The target is an arthropod Natterin-3-like protein, possibly just one domain of it. Its binding site spans several strands and their adjoining loops, mixing hydrophobic, polar and charged side chains.

Target sequence: MADFYYDTQGEFWQWFPTSDGYLPENAVIGGEDINGEPLFVGRAIQAGDTIPGKVVPSHGVCYVSYGGREHAHREYQVLVSNRELKWKKAKEGKVKKRAIPAGLCEDGELLFVGRAFHDNSLVIGKVHPSHGVLYFPFGGQEHHTSVYEILRYKKH

Starting binder sequence: SRKGIIMTLRKIRDTLRAIAFALTDILLYLQKKGREARAKGEKGKKELKIVQATKNFVMKPYKFYDDKGEAVLAKLEKEEALYKAEQ

Co-folded model of the target and the binder:
Amino acid sequence: MADFYYDTQGEFWQWFPTSDGYLPENAVIGGEDINGEPLFVGRAIQAGDTIPGKVVPSHGVCYVSYGGREHAHREYQVLVSNRELKWKKAKEGKVKKRAIPAGLCEDGELLFVGRAFHDNSLVIGKVHPSHGVLYFPFGGQEHHTSVYEILRYKKH
Amino acid sequence: SRKGIIMTLRKIRDTLRAIAFALTDILLYLQKKGREARAKGEKGKKELKIVQATKNFVMKPYKFYDDKGEAVLAKLEKEEALYKAEQ
Repeated sequence: MADFYYDTQGEFWQWFPTSDGYLPENAVIGGEDINGEPLFVGRAIQAGDTIPGKVVPSHGVCYVSYGGREHAHREYQVLVSNRELKWKKAKEGKVKKRAIPAGLCEDGELLFVGRAFHDNSLVIGKVHPSHGVLYFPFGGQEHHTSVYEILRYKKH
Repeated sequence: SRKGIIMTLRKIRDTLRAIAFALTDILLYLQKKGREARAKGEKGKKELKIVQATKNFVMKPYKFYDDKGEAVLAKLEKEEALYKAEQ
């Protein structure tokens, strides 16, 4: 019954295919690595799930978290927006109005873009509503927290 | 009572969460200041060191309240499941 070919793009934002650290114009910054490098909002397919995570330009990859581990992808999509997006405080898997739909689990559940501080980095990851957490990749591992920010688009 | 325990845990969770969010706001501010100091190059080096030290100082209580919040949430989930099973 569920439509597995959902449109996760909007009027002024889209998921742009890219690789190897390349960033198109208007790529969305969502975080910062411990060395001060900007982290960009990306997503990649891992184990059949489309998963949002962090693009680290100097590493040439998008990292996503899955199954307790951090996974690096040289081919990924980056979020691009012609308008300013907004980060809002969110918790316990709750999804705000106009949250950017970013991913899809094999079971059909939508994943959303979130971020939280960890070890002096502002890390981008996946909001998993049914699990009640933000999961995020850092240091080879999958971490989680129930207190985070979620990415929203604004109405014009 | 179990219901009383649940209500108390919810208040504690909300308080810990509010503190973690307030510290997040401070960390976001310090991140911005670090970015600005870094953009100054050599002229901003002393300021960057101060910002980084302040960020490290704030990260400690942030981690503490975030960890405590996760612990309370786990206990709350257990108590809610037991209450539901008793109904």

The binder is an 87-residue minibinder that meets this site with two helices. All structures here are computed models, and every binding outcome is a prediction drawn from them, not a measurement. Each variant is made from, and compared with, the best design so far, called the parent sequence.

## Variant 1: R38S+L73K

Binder Arg38, in helix 1, rests against target Gly36, while Leu73, in helix 2, grazes target Glu92 and Ser146. As a variant of the parent sequence, R38S+L73K is predicted to be a weaker binder. No reliable pose emerges. Serine may be too short to reach Gly36, but the two effects cannot be separated. The parent sequence stays.

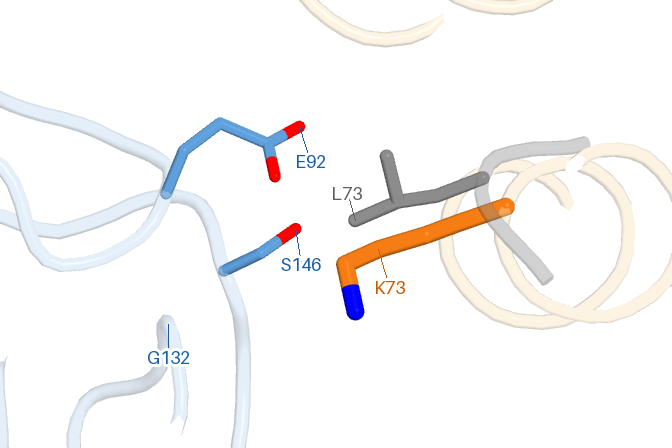
L73K near target Glu92, Gly132 and Ser146, with the old side chain gray, the new one orange and target residues blue. These views use one predicted model apiece and draw its polar contacts as dashes; the text follows the consensus of the predictions, so the two can differ.

## Variant 2: K55A+N56G

In binder helix 2, Lys55 and Asn56 both hydrogen-bond to target Asn120, the lysine to its backbone. Summed up briefly, the prediction for K55A+N56G is much worse. The binder cannot be placed with confidence. Neither replacement offers side-chain hydrogen bonds, and glycine may also loosen the helix.

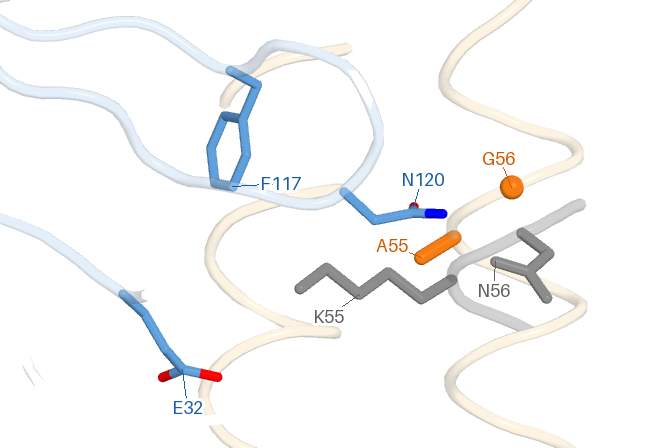
K55A+N56G beside target Glu32, Phe117 and Asn120.

## Variant 3: F21T+M59N

Binder Phe21, in helix 1, lies against target Lys89 and Val147, and Met59, in helix 2, against target His118 and Asn120. Judged against the parent sequence, F21T+M59N confers greatly diminished predicted binding. The pose is uncertain, but two smaller, polar side chains probably give up nonpolar packing.

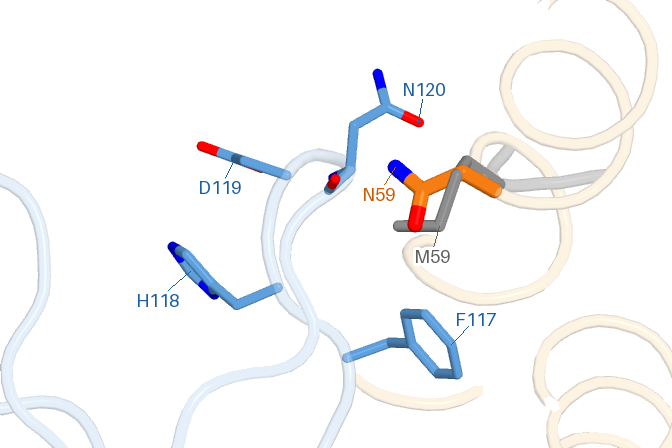
M59N beside target Phe117 through Asn120.

## Variant 4: K55Q+L73N

Binder Lys55 bonds to the backbone of target Asn120, and Leu73 lightly brushes target Glu92 and Ser146. K55Q+L73N leads to a predicted affinity loss, with no dependable pose. Glutamine, shorter and uncharged, may replace lysine poorly, though Asn73 could also contribute.

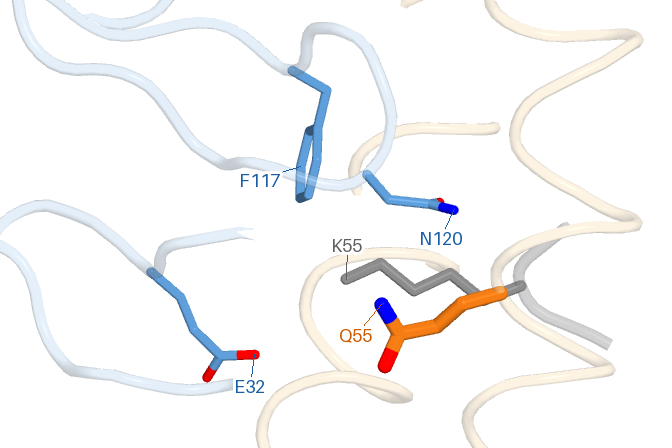
K55Q near target Glu32, Phe117 and Asn120.

## Variant 5: R38Y

Here binder Arg38, which contacts target Gly36, changes alone. What R38Y is expected to do to binding is weaken it. The model settles on no clear pose. A flexible, positive side chain may suit this spot better than a rigid ring.

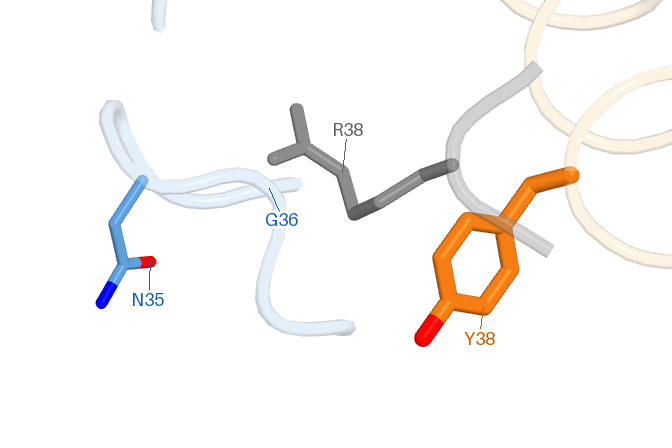
R38Y beside target Asn35 and Gly36.

## Variant 6: F21L+R38Y

The same mutation of binder Arg38, by target Gly36, is paired with leucine in place of the Phe21 ring on target Lys89 and Val147. The predicted binding verdict on F21L+R38Y is much worsened. No trustworthy pose results. The loss exceeds that of R38Y alone, suggesting that leucine, although hydrophobic, cannot stand in for a broad aromatic face.

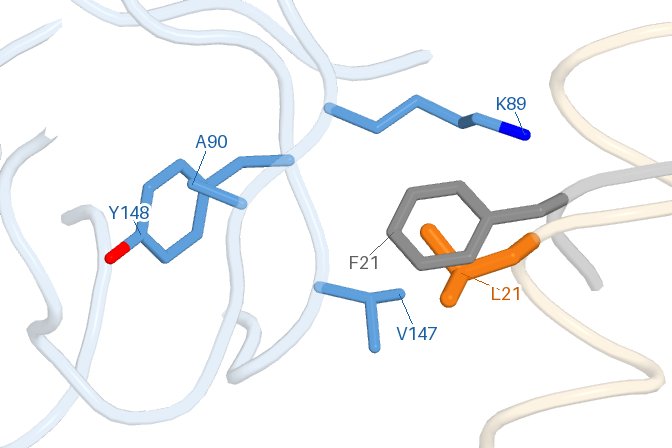
F21L among target Lys89, Ala90, Val147 and Tyr148.

## Variant 7: F21D+K43E

Binder Phe21 covers target Lys89 and Val147, whereas Lys43, in helix 2, has no consistent partner on the target. F21D+K43E is predicted to be a far weaker binder than the parent sequence. Its placement is unresolved. A small, charged aspartate facing nonpolar Val147 is a plausible cause, though not an isolated one. The starting design remains the parent sequence.

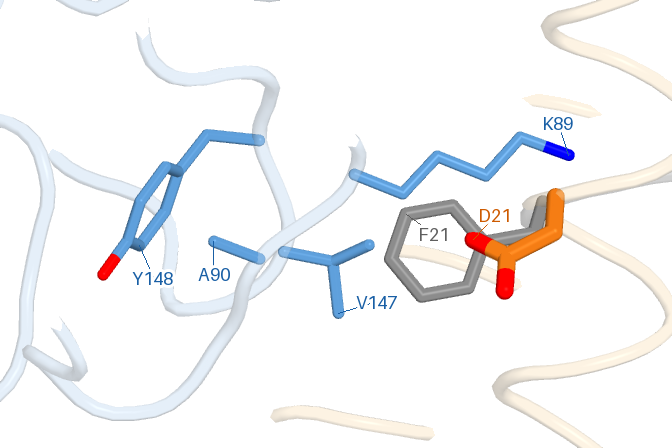
F21D among target Lys89, Ala90, Val147 and Tyr148.

## Variant 8: F21W+D66H

Binder Phe21 sits on target Lys89 and Val147, and Asp66, in helix 2, hydrogen-bonds to target Thr145. In short, the computed result for F21W+D66H is far better.

Trp21 keeps both contacts and also reaches target Lys91, while His66 preserves the bond to Thr145. Target Ser146 gains a hydrogen bond from binder Arg17 and packing from binder Glu70. The larger ring at 21 might help, as might trading an acid for a largely neutral ring at 66. Both mutations enter the parent sequence.

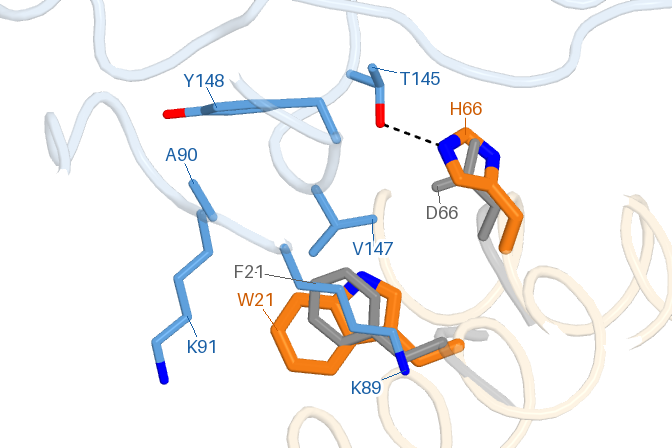
F21W+D66H with target Lys89, Lys91, Thr145 and Val147.

## Variant 9: L27V+R38F

In binder helix 1, Leu27 leans on target Phe117, and Arg38 on target Gly36. Against the new parent sequence, L27V+R38F confers diminished binding in the model. Val27 still touches Phe117, now joined by binder Gln31, but Phe38 makes no lasting contact. Losing the Gly36 contact may explain the decline, consistent with R38Y, although the smaller valine could share the cost.

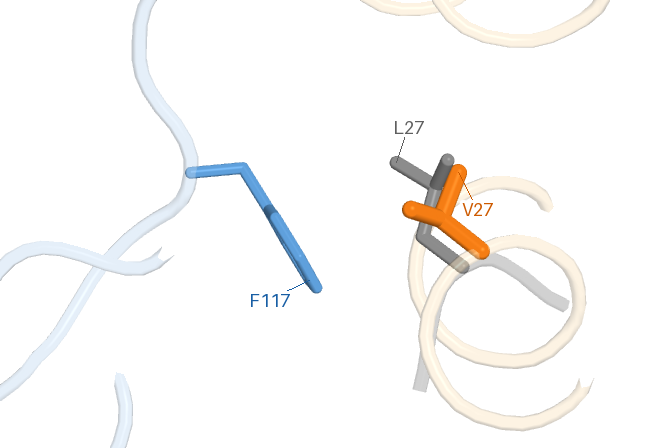
L27V beside target Phe117.

## Variant 10: Q31N

Binder Gln31, in helix 1, lies against target Glu32. Q31N yields a predicted affinity gain. Asn31 keeps that contact and adds target Phe117, while binder Lys55 now packs against target Asn120. The amide is one methylene shorter, so it may simply fit the space more snugly. Q31N is carried forward.

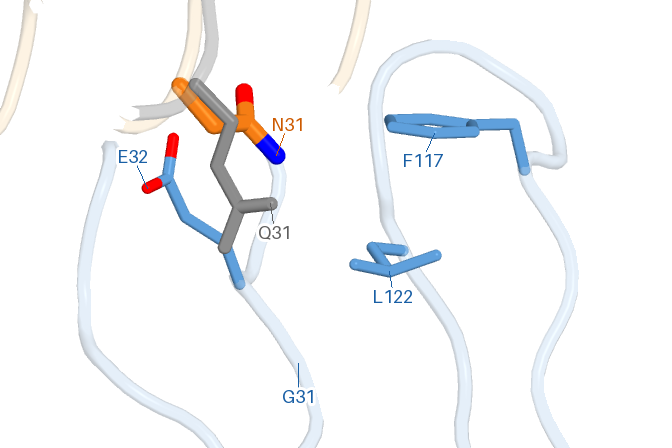
Q31N among target Gly31, Glu32, Phe117 and Leu122.

## Variant 11: N31E+Y62H

Binder Asn31 contacts target Glu32 and Phe117, and Tyr62 meets Phe117 from helix 2. N31E+Y62H is predicted to weaken binding sharply. Without a credible pose the cause is an inference: Glu31 could repel target Glu32, and histidine would offer Phe117 a smaller, more polar ring.

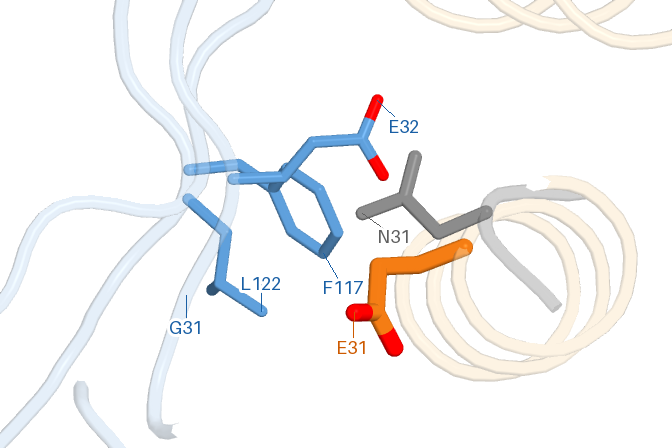
N31E among target Gly31, Glu32, Phe117 and Leu122.

## Variant 12: R17A+W21F

Binder Arg17, in helix 1, forms a salt bridge with target Glu92, hydrogen-bonds to Ser146, touches Val147 and lies near the similarly charged Lys91. Binder Trp21 covers target Lys89, Lys91 and Val147. The modelled binding verdict on R17A+W21F is greatly improved.

Ala17 only skims Lys91 and Val147, and the restored Phe21 rests on Lys89 and Val147. Other binder arginines take up Arg17's partners: Arg10 pairs with Glu92, though it too is near Lys91, and Arg13 bonds to Ser146. Removing a bulky cation may let helix 1 settle more comfortably, but neither mutation is tested alone. Both join the parent sequence.

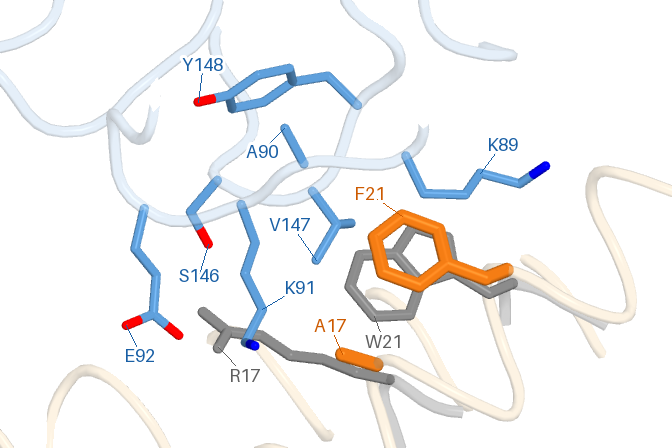
R17A+W21F with target Lys89, Lys91, Glu92, Ser146 and Val147.

## Variant 13: R13E

Binder Arg13, in helix 1, makes a salt bridge to target Glu92 and a hydrogen bond to Ser146. R13E comes out at roughly equal predicted affinity. Glu13 pairs with target Lys91 instead, while sitting near the negative Glu92. With opposite charges adjacent on the target, either sign can apparently find a partner. The parent sequence keeps Arg13.

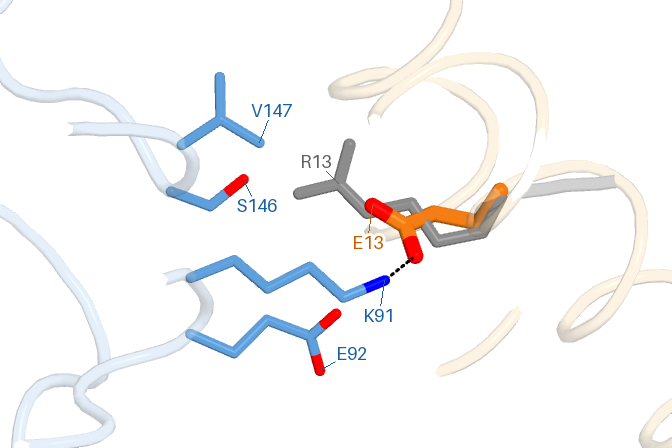
R13E near target Lys91, Glu92, Ser146 and Val147.

## Variant 14: E70Y

Binder Glu70, in helix 2, nestles against target Ser146 and hydrogen-bonds to both its backbone and its side chain. The predicted effect of E70Y on binding is to weaken it severely. No convincing pose is found. A bulky phenol probably cannot reproduce the carboxylate's paired bonds.

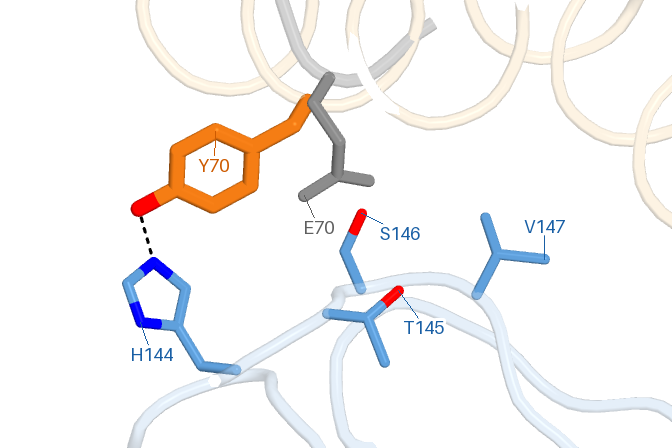
E70Y beside target His144 through Val147.

## Variant 15: E70L+L73R

Binder Glu70 holds target Ser146, and Leu73 now lies against target Glu92. The computed verdict on E70L+L73R is worsened binding.

Leu70 touches target His144 in place of Ser146. Arg73 forms a salt bridge with target Glu92, bonds to the backbones of His131 and Gly132, and contacts Ser146. Binder Arg38 gains a salt bridge to target Glu32, but Arg10 and Arg13 lose theirs to Glu92. The new contacts seemingly fail to repay those lost, perhaps partly because Arg73 competes for an acid that was already paired.

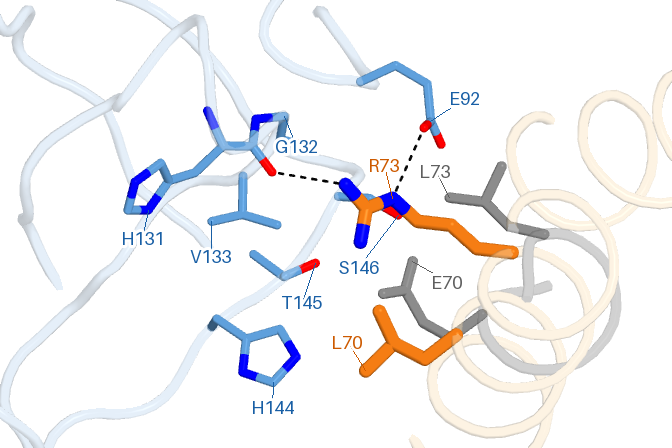
E70L+L73R with target Glu92, His131, Gly132, His144 and Ser146.

## Variant 16: F21P

Binder Phe21 reaches target Lys89 and Val147 from the middle of helix 1. F21P is predicted to be a much weaker binder than the parent sequence. Pro21 has no stable target contact, the binder shifts, and its Arg10 and Arg13 lose their salt bridges to target Glu92. Proline removes the aromatic ring and, lacking a backbone NH, probably distorts the helix too.

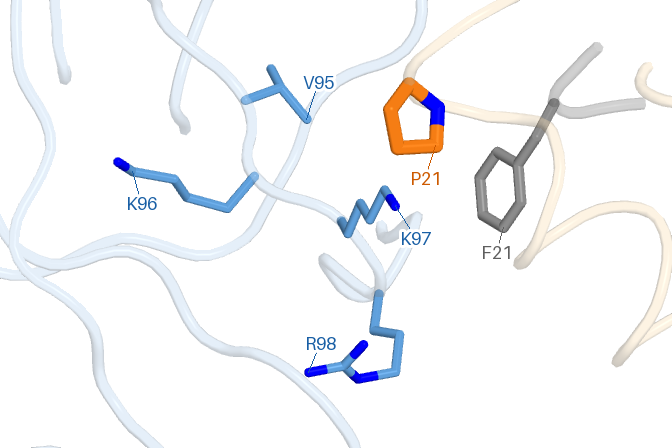
F21P, with the old binder laid onto the new pose, near target Val95 through Arg98.

## Variant 17: D25L+L27I

In binder helix 1, Asp25 forms a salt bridge with target Lys89 while lying near the acidic Glu149, and Leu27 contacts target Phe117. Put briefly, the prediction for D25L+L27I is far worse. The bound arrangement is unclear. Leucine cannot keep the salt bridge, and beta-branched isoleucine may fit Phe117 less well. Neither mutation is kept.

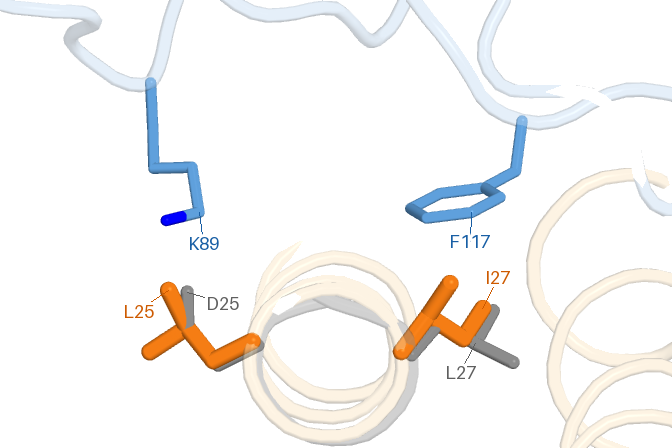
D25L+L27I, laid onto the parent sequence's pose, beside target Lys89 and Phe117.

## What this target wants

The best design is variant 12, which differs from the start by R17A+Q31N+D66H. Its interface is modelled with confidence, and its predicted binding is far better than the start's.

Final binder sequence: SRKGIIMTLRKIRDTLAAIAFALTDILLYLNKKGREARAKGEKGKKELKIVQATKNFVMKPYKFYHDKGEAVLAKLEKEEALYKAEQ

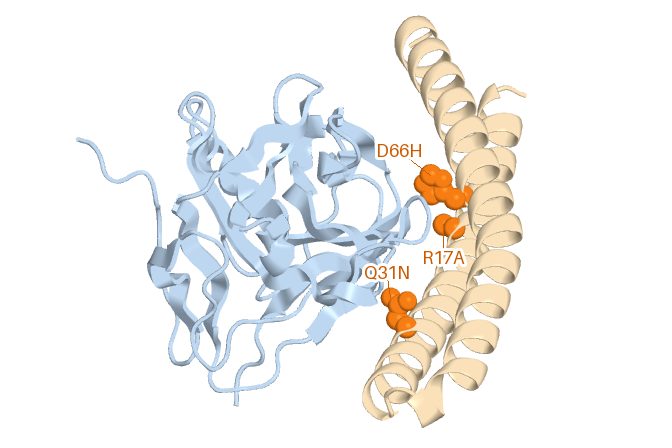
The final complex, with the target pale blue, the binder pale orange and the side chains that differ from the start as orange spheres.

The predictions favor an aromatic ring at binder position 21, over target Lys89 and Val147, with binder Asp25 pairing with that lysine. Target Phe117 is surrounded by binder Thr24, Leu27, Leu28, Met59 and Tyr62, a largely nonpolar set, joined by a short amide at 31.

Around this core, the models favor precise polar contacts: binder Lys55 and Asn56 to target Asn120, His66 to target Thr145, and especially Glu70 to target Ser146. Arginine is preferred at 38. A small residue at 17 and histidine at 66 belong to the best combination, although neither is tested alone, and position 13 tolerates either charge.

The predictions argue against nonaromatic residues at 21, rings at 38 or 70, and removing the hydrogen bonds to target Asn120. Less certainly, they also disfavor an acid facing target Glu32 and a further arginine competing for target Glu92.